Biochemist: The target is UPF0122 protein E7480_05915, from Eubacteriales.

Target sequence: MYEKDLRLSILLDFYGELLTDKQRQAIEYYYDEDMSLSEIAEHLFISRQGVRDSIKRGEQMLYNMEAKLGLAARFEQQKKNADEILRLTGEISDINLKRSCVPDISVRADKITALAKEILR

Starting nanobody, numbered sequentially along the chain: EVQLLESGGGLVQPGGSLRLSCAASGRRLNLFIMAWFRQAPGKERELVSEITSYGITNYADSVKGRFTISRDNSKNTLYLQMNSLKPEDTAVYYCNAAGFRGPRPVEYWGQGTLVTVSS

The predicted pose of the binder on its target:
């Protein structure tokens, strides 16, 4: 029984079209729906070994594509950066309020906050 | 299919407390921004609180200091602790998850749980 890796559902979102339907379905059931290999085998009408093979081949494809392209990692870093921008704009707003506020600073901090939230949503 | 299921609503007296939960299923939402919205009768749905995947929180002015949002990624669950409840807090409370599937933005909503604050 393979140890489940929650990262694979994210990779599936980026690269899942590169997988066969069986590979994609087996990985979705295993990692997203938390089904056992036996349950997946029954659901897909194939052997347990067929499920294992589909997951293994699909996992290898997903990891290989991420190693070459890095799309998931770059997207995650961009969202981390947006989250840090939110934190910093909150601090700027707090400092401005405590130091007898410049209204133009508050307006710009609010606009930056709105942009960062759009990146996160 | 992703589903969000709220629980913990009910009738409570002014000054009371409630804790709302939102259990997510169908997908791990660790990288999603999660939020509570509410809608009182005859009013538009409004943001109550939100929490980013990295823990940055935001609160509507009307609930600051009384409500606390939190998330437990190991349980795929969002919480809202509501203290010092007021009749104005009466509304249907909705769980919201916003994020991405690959590069595509997606948003999920729960069905809501009713909170009534009345003497």
């Amino acid at each position: 029984m393979y140890e489940k890796d929650l990262r694979l559902s994210i990779l599936l979102d980026f690269y899942g079209e590169l997988l066969t339907d069986k590979q994609r379905q087996a990985i979705e059931y295993y990692y997203d729906e938390d089904m056992s290999l036996s349950e997946i085998a029954e659901h897909l009408f194939i052997s347990r070994q067929g499920v294992r093979d589909s997951i293994k081949r699909g996992e290898q494809m997903l990891y290989n594509m991420e190693a070459k392209l890095g799309l998931a990692a770059r997207f995650e870093q961009q969202k981390k950066n947006a989250d840090e921008i939110l934190r910093l704009t909150g601090e700027i707003s707090d400092i401005n309020l405590k130091r007898s506020c410049v209204p133009d600073i508050s307006v710009r901090a609010d606009k930056i906050t709105a942009l960062a939230k759009e990146i996160l949503r | 299919e992703v589903q969000l299921l709220e629980s913990g609503g009910g009738l409570v007296q002014p000054g009371g407390s409630l804790r709302l939960s939102c259990a997510a299923s169908g997908r791990r939402l660790n990288l999603f921004i999660m939020a509570w919205f509410r809608q009182a009768p005859g009013k538009e749905r409004e943001l109550v609180s939100e929490i980013t995947s990295y823990g940055i929180t935001n609160y509507a002015d009307s609930v600051k200091g009384r409500f606390t949002i939190s998330r437990d990624n190991s349980k795929n669950t969002l919480y809202l602790q509501m203290n010092s409840l007021k009749p104005e807090d009466t509304a249907v409370y909705y769980c919201n998850a916003a994020g991405f599937r690959g590069p595509r933005p997606v948003e999920y909503w729960g069905q809501g749980t009713l909170v009534t604050v009345s003497s």

Structural biologist: All structures and outcomes here are computed, and none has been checked by experiment.

Biochemist: How does Y54F/P103F fare?

Structural biologist: In the parent, the best design so far, CDR2 residue Y54 rests against target K80 and D83, and CDR3 residue P103 against target F14. The variant scores far below the parent and has no reliable pose. Either the missing hydroxyl or the replacement of a rigid proline could be responsible.

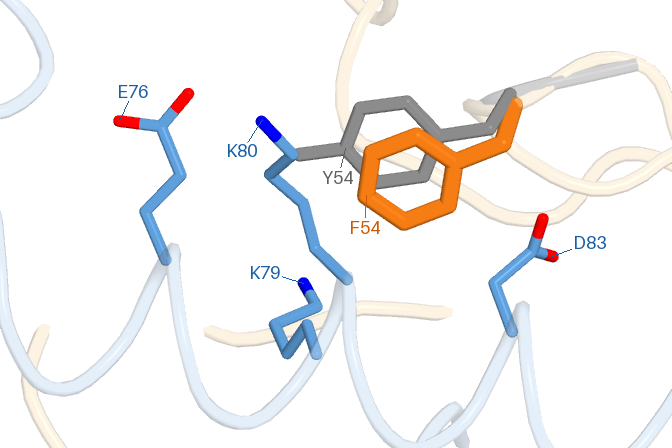
Y54F laid onto the parent's pose near target E76, K79, K80 and D83, with the old side chain gray, the new one orange and target residues blue. Each close-up shows one of several predicted models, with close polar atoms joined by dashes; the text goes by what most predictions agree on, which may be fewer bonds.

Biochemist: What about I56T?

Structural biologist: I56, in CDR2, lies against target D83 and R87. The variant scores about level with the parent and is not kept. Threonine hydrogen-bonds to D83 but gives up R87, while binder E107 gains a salt bridge with target R121. The gains and losses may cancel.

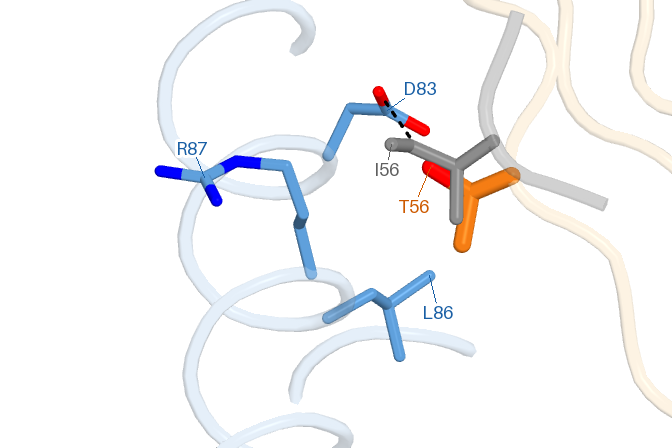
I56T beside target D83, L86 and R87.

Biochemist: And Y54F/I56T?

Structural biologist: Both original residues touch target D83, with Y54 also reaching K80 and I56 reaching R87. This is a far poorer predicted binder, which cannot be placed with confidence. Since I56T alone is neutral, suspicion falls on Y54F. The tyrosine hydroxyl probably suits this highly charged stretch of helix.

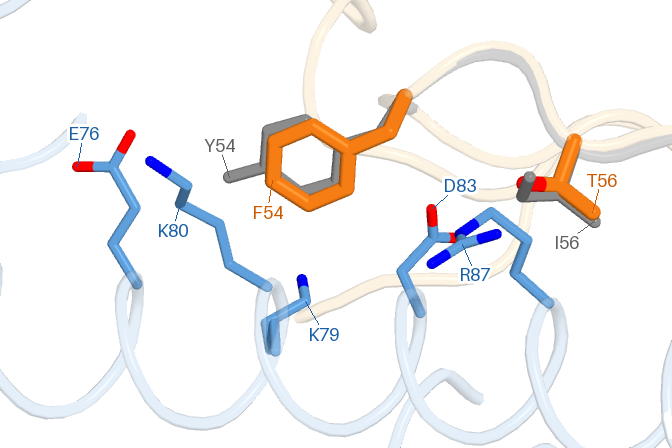
Y54F/I56T laid onto the parent's pose near target E76, K79, K80, D83 and R87.

Biochemist: What happens with I56Q/P105T?

Structural biologist: I56 contacts target D83 and R87, while P105 in CDR3 only grazes target R121. The calculation disfavors the pair and gives no dependable pose. Glutamine may fit poorly, or the loop may need proline's stiffness, but the two effects cannot be separated.

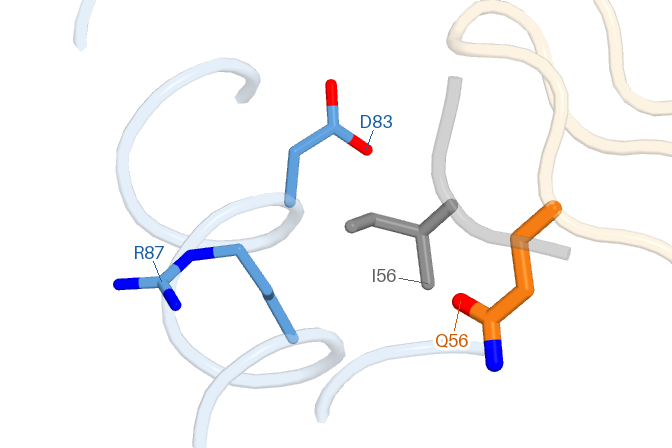
I56Q beside target D83 and R87.

Biochemist: How about I33M/P103F?

Structural biologist: I33 in CDR1 leans on target R121, and P103 on target F14. This variant scores above the parent and replaces it. M33 reaches K117 as well as R121, and F103 meets target F14, L71 and F75, although binder I56 loses contact with D83.

Flexible methionine can lie along the hydrocarbon stems of basic residues, and phenylalanine suits a hydrophobic patch, so either could contribute. The result also fits Y54F being the problem in the first variant.

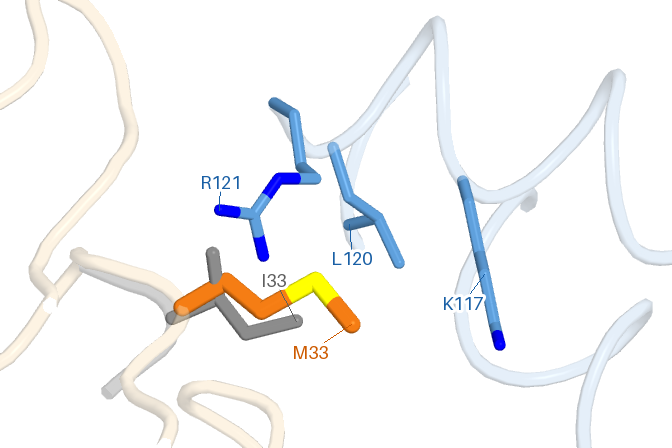
I33M beside target K117, L120 and R121.

Biochemist: What does G26D do?

Structural biologist: G26, at the start of CDR1, has no stable contact with the target. The substitution is computed to be strongly favorable and is carried forward. D26 makes no lasting contact either, but its neighbors rearrange: binder R28 gains salt bridges with target D13 and D32, while binder R27 loses its bridge to D13. The effect is presumably indirect, with aspartate restricting the loop or helping to orient its arginines.

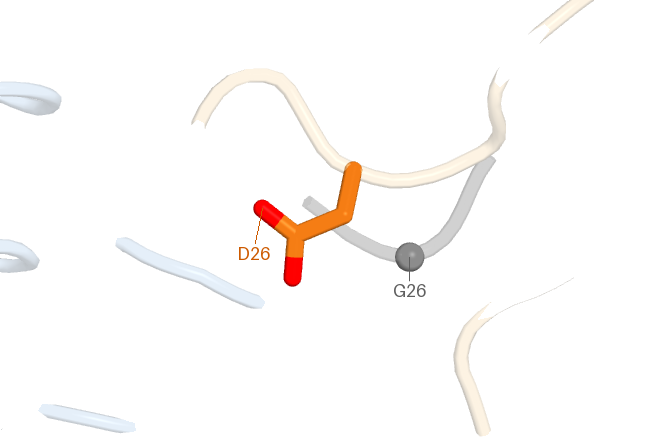
G26D, with the old binder laid onto the new pose and no target residue close enough to draw.

Biochemist: And R27Q/F103W?

Structural biologist: Binder R27 now pairs with target D5 and hydrogen-bonds to the backbone of target Y31, while F103 sits on target F14, L71 and F75. The variant falls far below the parent, with no trustworthy pose. Glutamine removes a charge facing an acidic surface, and tryptophan may be too large for the hydrophobic patch. Either could be enough.

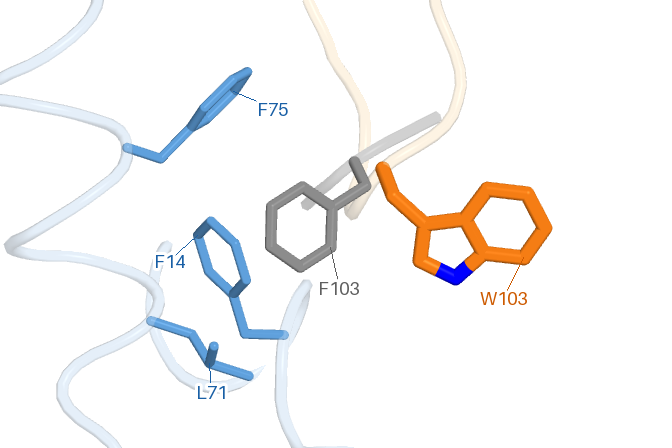
F103W laid onto the parent's pose near target F14, L71 and F75.

Biochemist: What comes of R101N/G102D?

Structural biologist: In CDR3, R101 lies against target D13 and forms a salt bridge with it, and G102 brushes target D13, F14 and F75. The calculation strongly disfavors the variant and cannot settle on a pose. Together the substitutions remove a positive charge and add a negative one beside D13, which plausibly turns attraction into repulsion.

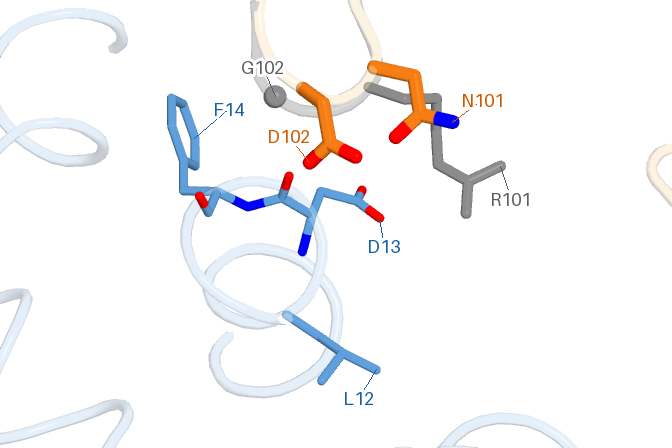
R101N/G102D laid onto the parent's pose near target L12, D13 and F14.

Biochemist: What about R101H on its own?

Structural biologist: This changes only the arginine paired with target D13. The result is a much poorer predicted binder with an uncertain placement. Histidine is shorter and mostly uncharged at neutral pH, so it probably cannot maintain the salt bridge.

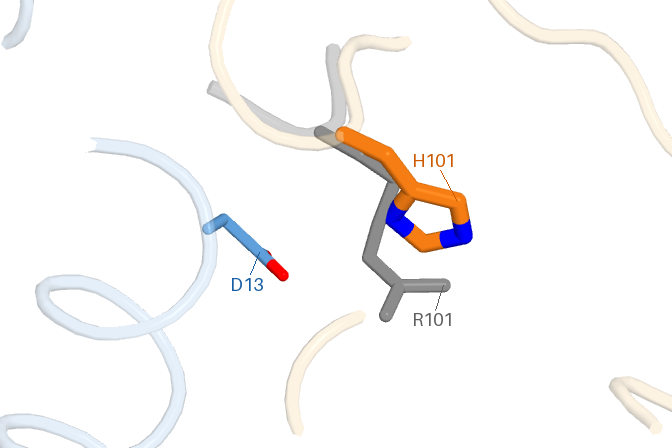
R101H laid onto the parent's pose near target D13.

Biochemist: How does E50A do?

Structural biologist: E50, in CDR2, forms salt bridges with target K117 and R121. Alanine here is computed to be highly unfavorable, and no convincing pose emerges. The likely reason is that the target's basic C-terminal end loses a counter-charge that a methyl group cannot supply.

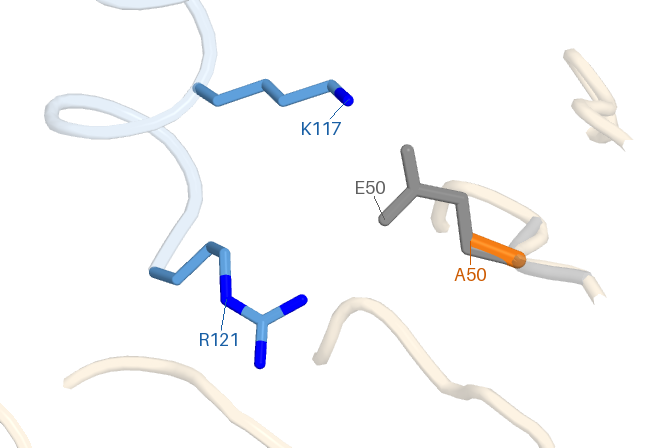
E50A laid onto the parent's pose near target K117 and R121.

Biochemist: And I56T in the current parent?

Structural biologist: Here I56 touches only target R87. The substitution is favored by the calculation and joins I33M, P103F and G26D in the parent. T56 hydrogen-bonds to target D83, and binder Y54 gains contact with target K79. Isoleucine had already lost D83 in this background, so threonine may now have less to give up. A neutral substitution can become useful once the rest of the interface shifts.

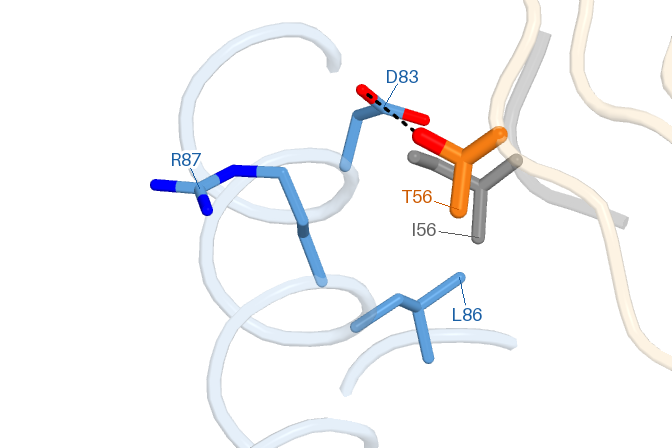
I56T beside target D83, L86 and R87.

Biochemist: What about Y54K/F100L?

Structural biologist: Y54 now hydrogen-bonds to target E76 and lies along K79, K80 and D83. F100, in CDR3, nestles against target F75, I119, L120 and R121. The variant scores far below the parent and lacks a credible pose. Two well-connected aromatic rings disappear, and the new lysine would sit near two target lysines, but neither substitution can be singled out.

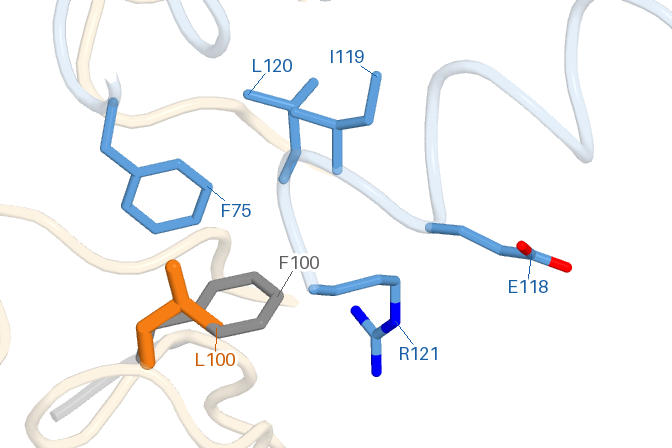
F100L laid onto the parent's pose near target F75, E118, I119, L120 and R121.

Biochemist: And G102P?

Structural biologist: G102 makes only glancing contact with target D13, F14 and F75. Proline is strongly disfavored by the calculation. It does settle against D13 and F14, but binder F100 loses target I119, L120 and R121. Its constrained backbone probably reshapes CDR3, so a local gain costs more important contacts two residues away.

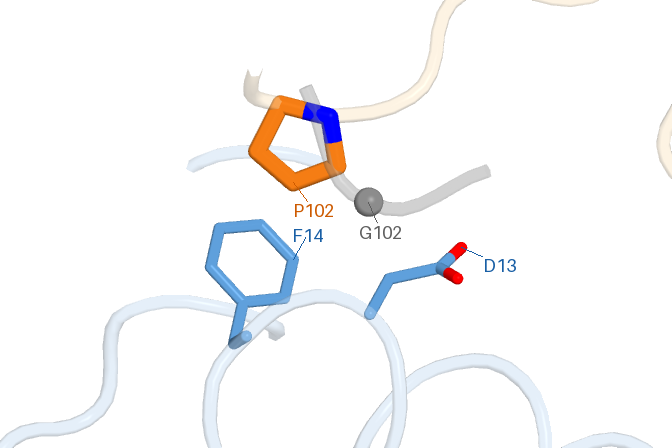
G102P beside target D13 and F14.

Biochemist: How does R101I compare?

Structural biologist: R101 offers target D13 both close contact and an opposite charge. With isoleucine, the design is a far poorer predicted binder, and its pose is unresolved. A hydrophobic side chain evidently serves no better than histidine, which suggests that arginine's charge and reach are what count.

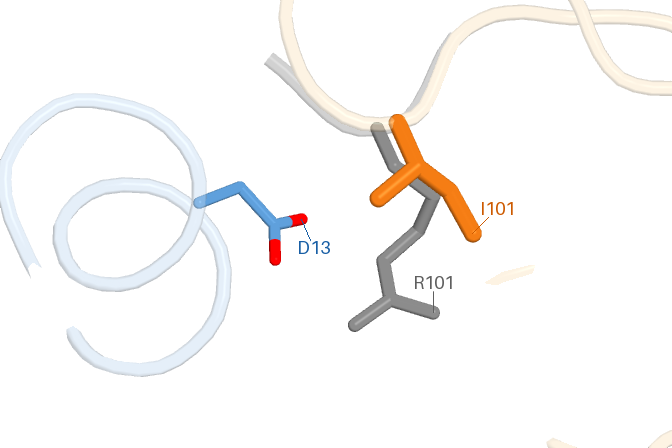
R101I laid onto the parent's pose near target D13.

Biochemist: What does F100P give?

Structural biologist: The F100 ring spans target F75, I119, L120 and R121. This variant scores below the parent. P100 keeps only F75, apparently too short to bridge from that helix to the target's C-terminal residues.

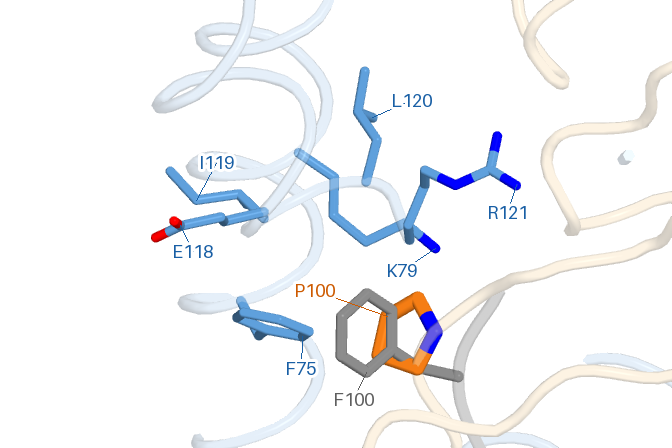
F100P beside target F75, K79 and E118 through R121.

Biochemist: And Y54L/F100G?

Structural biologist: Y54 engages target E76, K79, K80 and D83, and F100 covers target F75 and I119 through R121. The pair is computed to be very unfavorable, leaving no well-defined pose. Leucine cannot make the hydrogen bond to E76, and glycine has no side chain to fill the space left by the ring. Their separate costs are unknown.

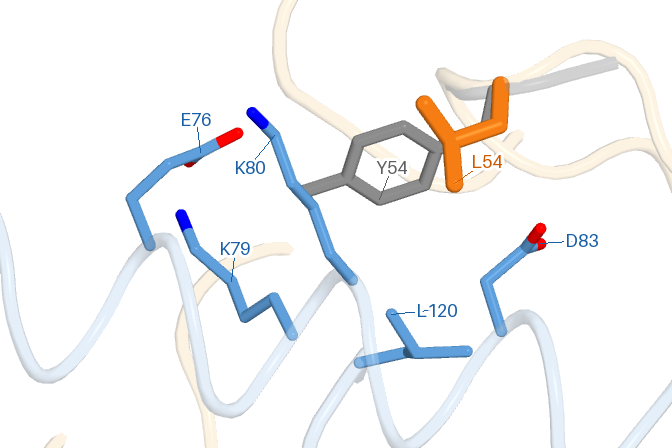
Y54L laid onto the parent's pose near target E76, K79, K80, D83 and L120.

Biochemist: What happens with G102I/F103R?

Structural biologist: G102 skims target D13, F14 and F75, while F103 contacts target F14, L71 and F75. The variant scores far below the parent, despite several new interactions. I102 meets D13 and F14, R103 pairs with target E17, binder E50 packs against target K117, and F100 makes a backbone hydrogen bond with target R121.

However, the hydrophobic patch loses F103, and F100 comes away from target I119 and L120. The polar gains probably cannot repay that loss. F100 also slips with G102P, hinting that the loop needs its glycine.

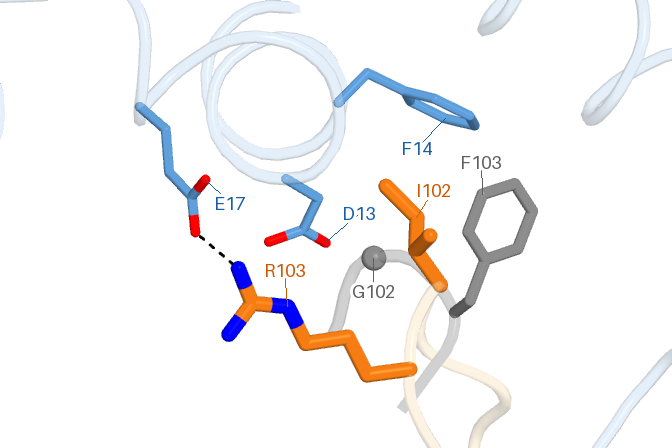
G102I/F103R near target D13, F14 and E17, with the old binder laid onto the new pose.

Biochemist: And G99E?

Structural biologist: G99, in CDR3, lightly touches target L120 and R121. The calculation heavily disfavors glutamate and finds no reliable pose. Those slight contacts do not explain the result, especially with a positive charge nearby. There may be no room for a side chain, or glycine may permit a backbone shape that positions F100.

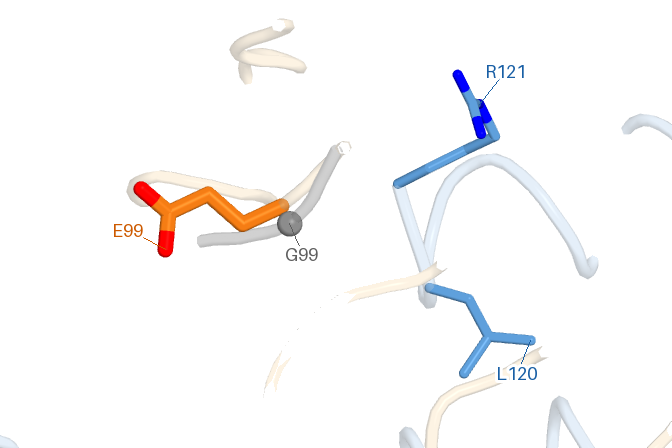
G99E laid onto the parent's pose near target L120 and R121.

Biochemist: Which design is best overall?

Structural biologist: The one carrying G26D/I33M/I56T/P103F. It is a far better predicted binder than the starting nanobody, and its interface is modelled with confidence.

Final sequence: EVQLLESGGGLVQPGGSLRLSCAASDRRLNLFMMAWFRQAPGKERELVSEITSYGTTNYADSVKGRFTISRDNSKNTLYLQMNSLKPEDTAVYYCNAAGFRGFRPVEYWGQGTLVTVSS

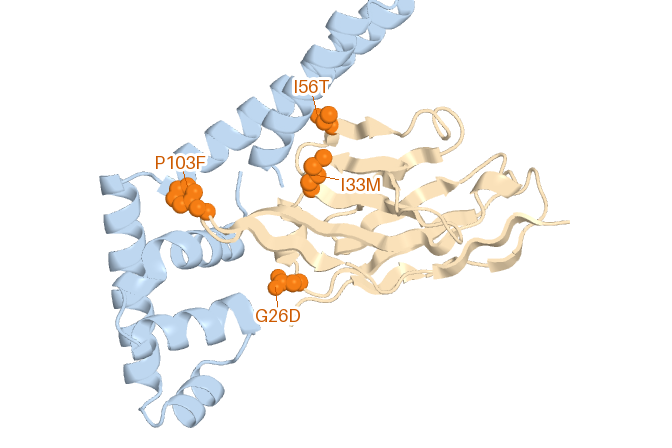
The whole final complex, with the target pale blue, the binder pale orange and side chains that differ from the start as orange spheres.

Biochemist: So what does this target want from a binder?

Structural biologist: The predictions favor aromatic contacts flanked by matched charges. Binder F100 links target F75 to I119, L120 and R121, while F103 covers target F14, L71 and F75, though its benefit is never separated from that of M33.

The target's acidic side calls for arginines: binder R101 at D13, with R27 and R28 at D34 and D32 in the final model. Aspartate at binder position 26 seems to help indirectly. The basic C-terminal end calls for acids, with binder E50 at K117 and E107 at R121, supported by M33 lying along both target residues. The charged helix between them suits hydroxyls, with binder Y54 bonding to E76, and T52 and T56 to D83.

The predictions argue against removing the charge at binder positions 50 or 101, dropping the hydroxyl at 54, shrinking F100, or replacing the glycines at 99 and 102. New contacts appear to be a poor trade when they pull CDR3's aromatic rings off the target.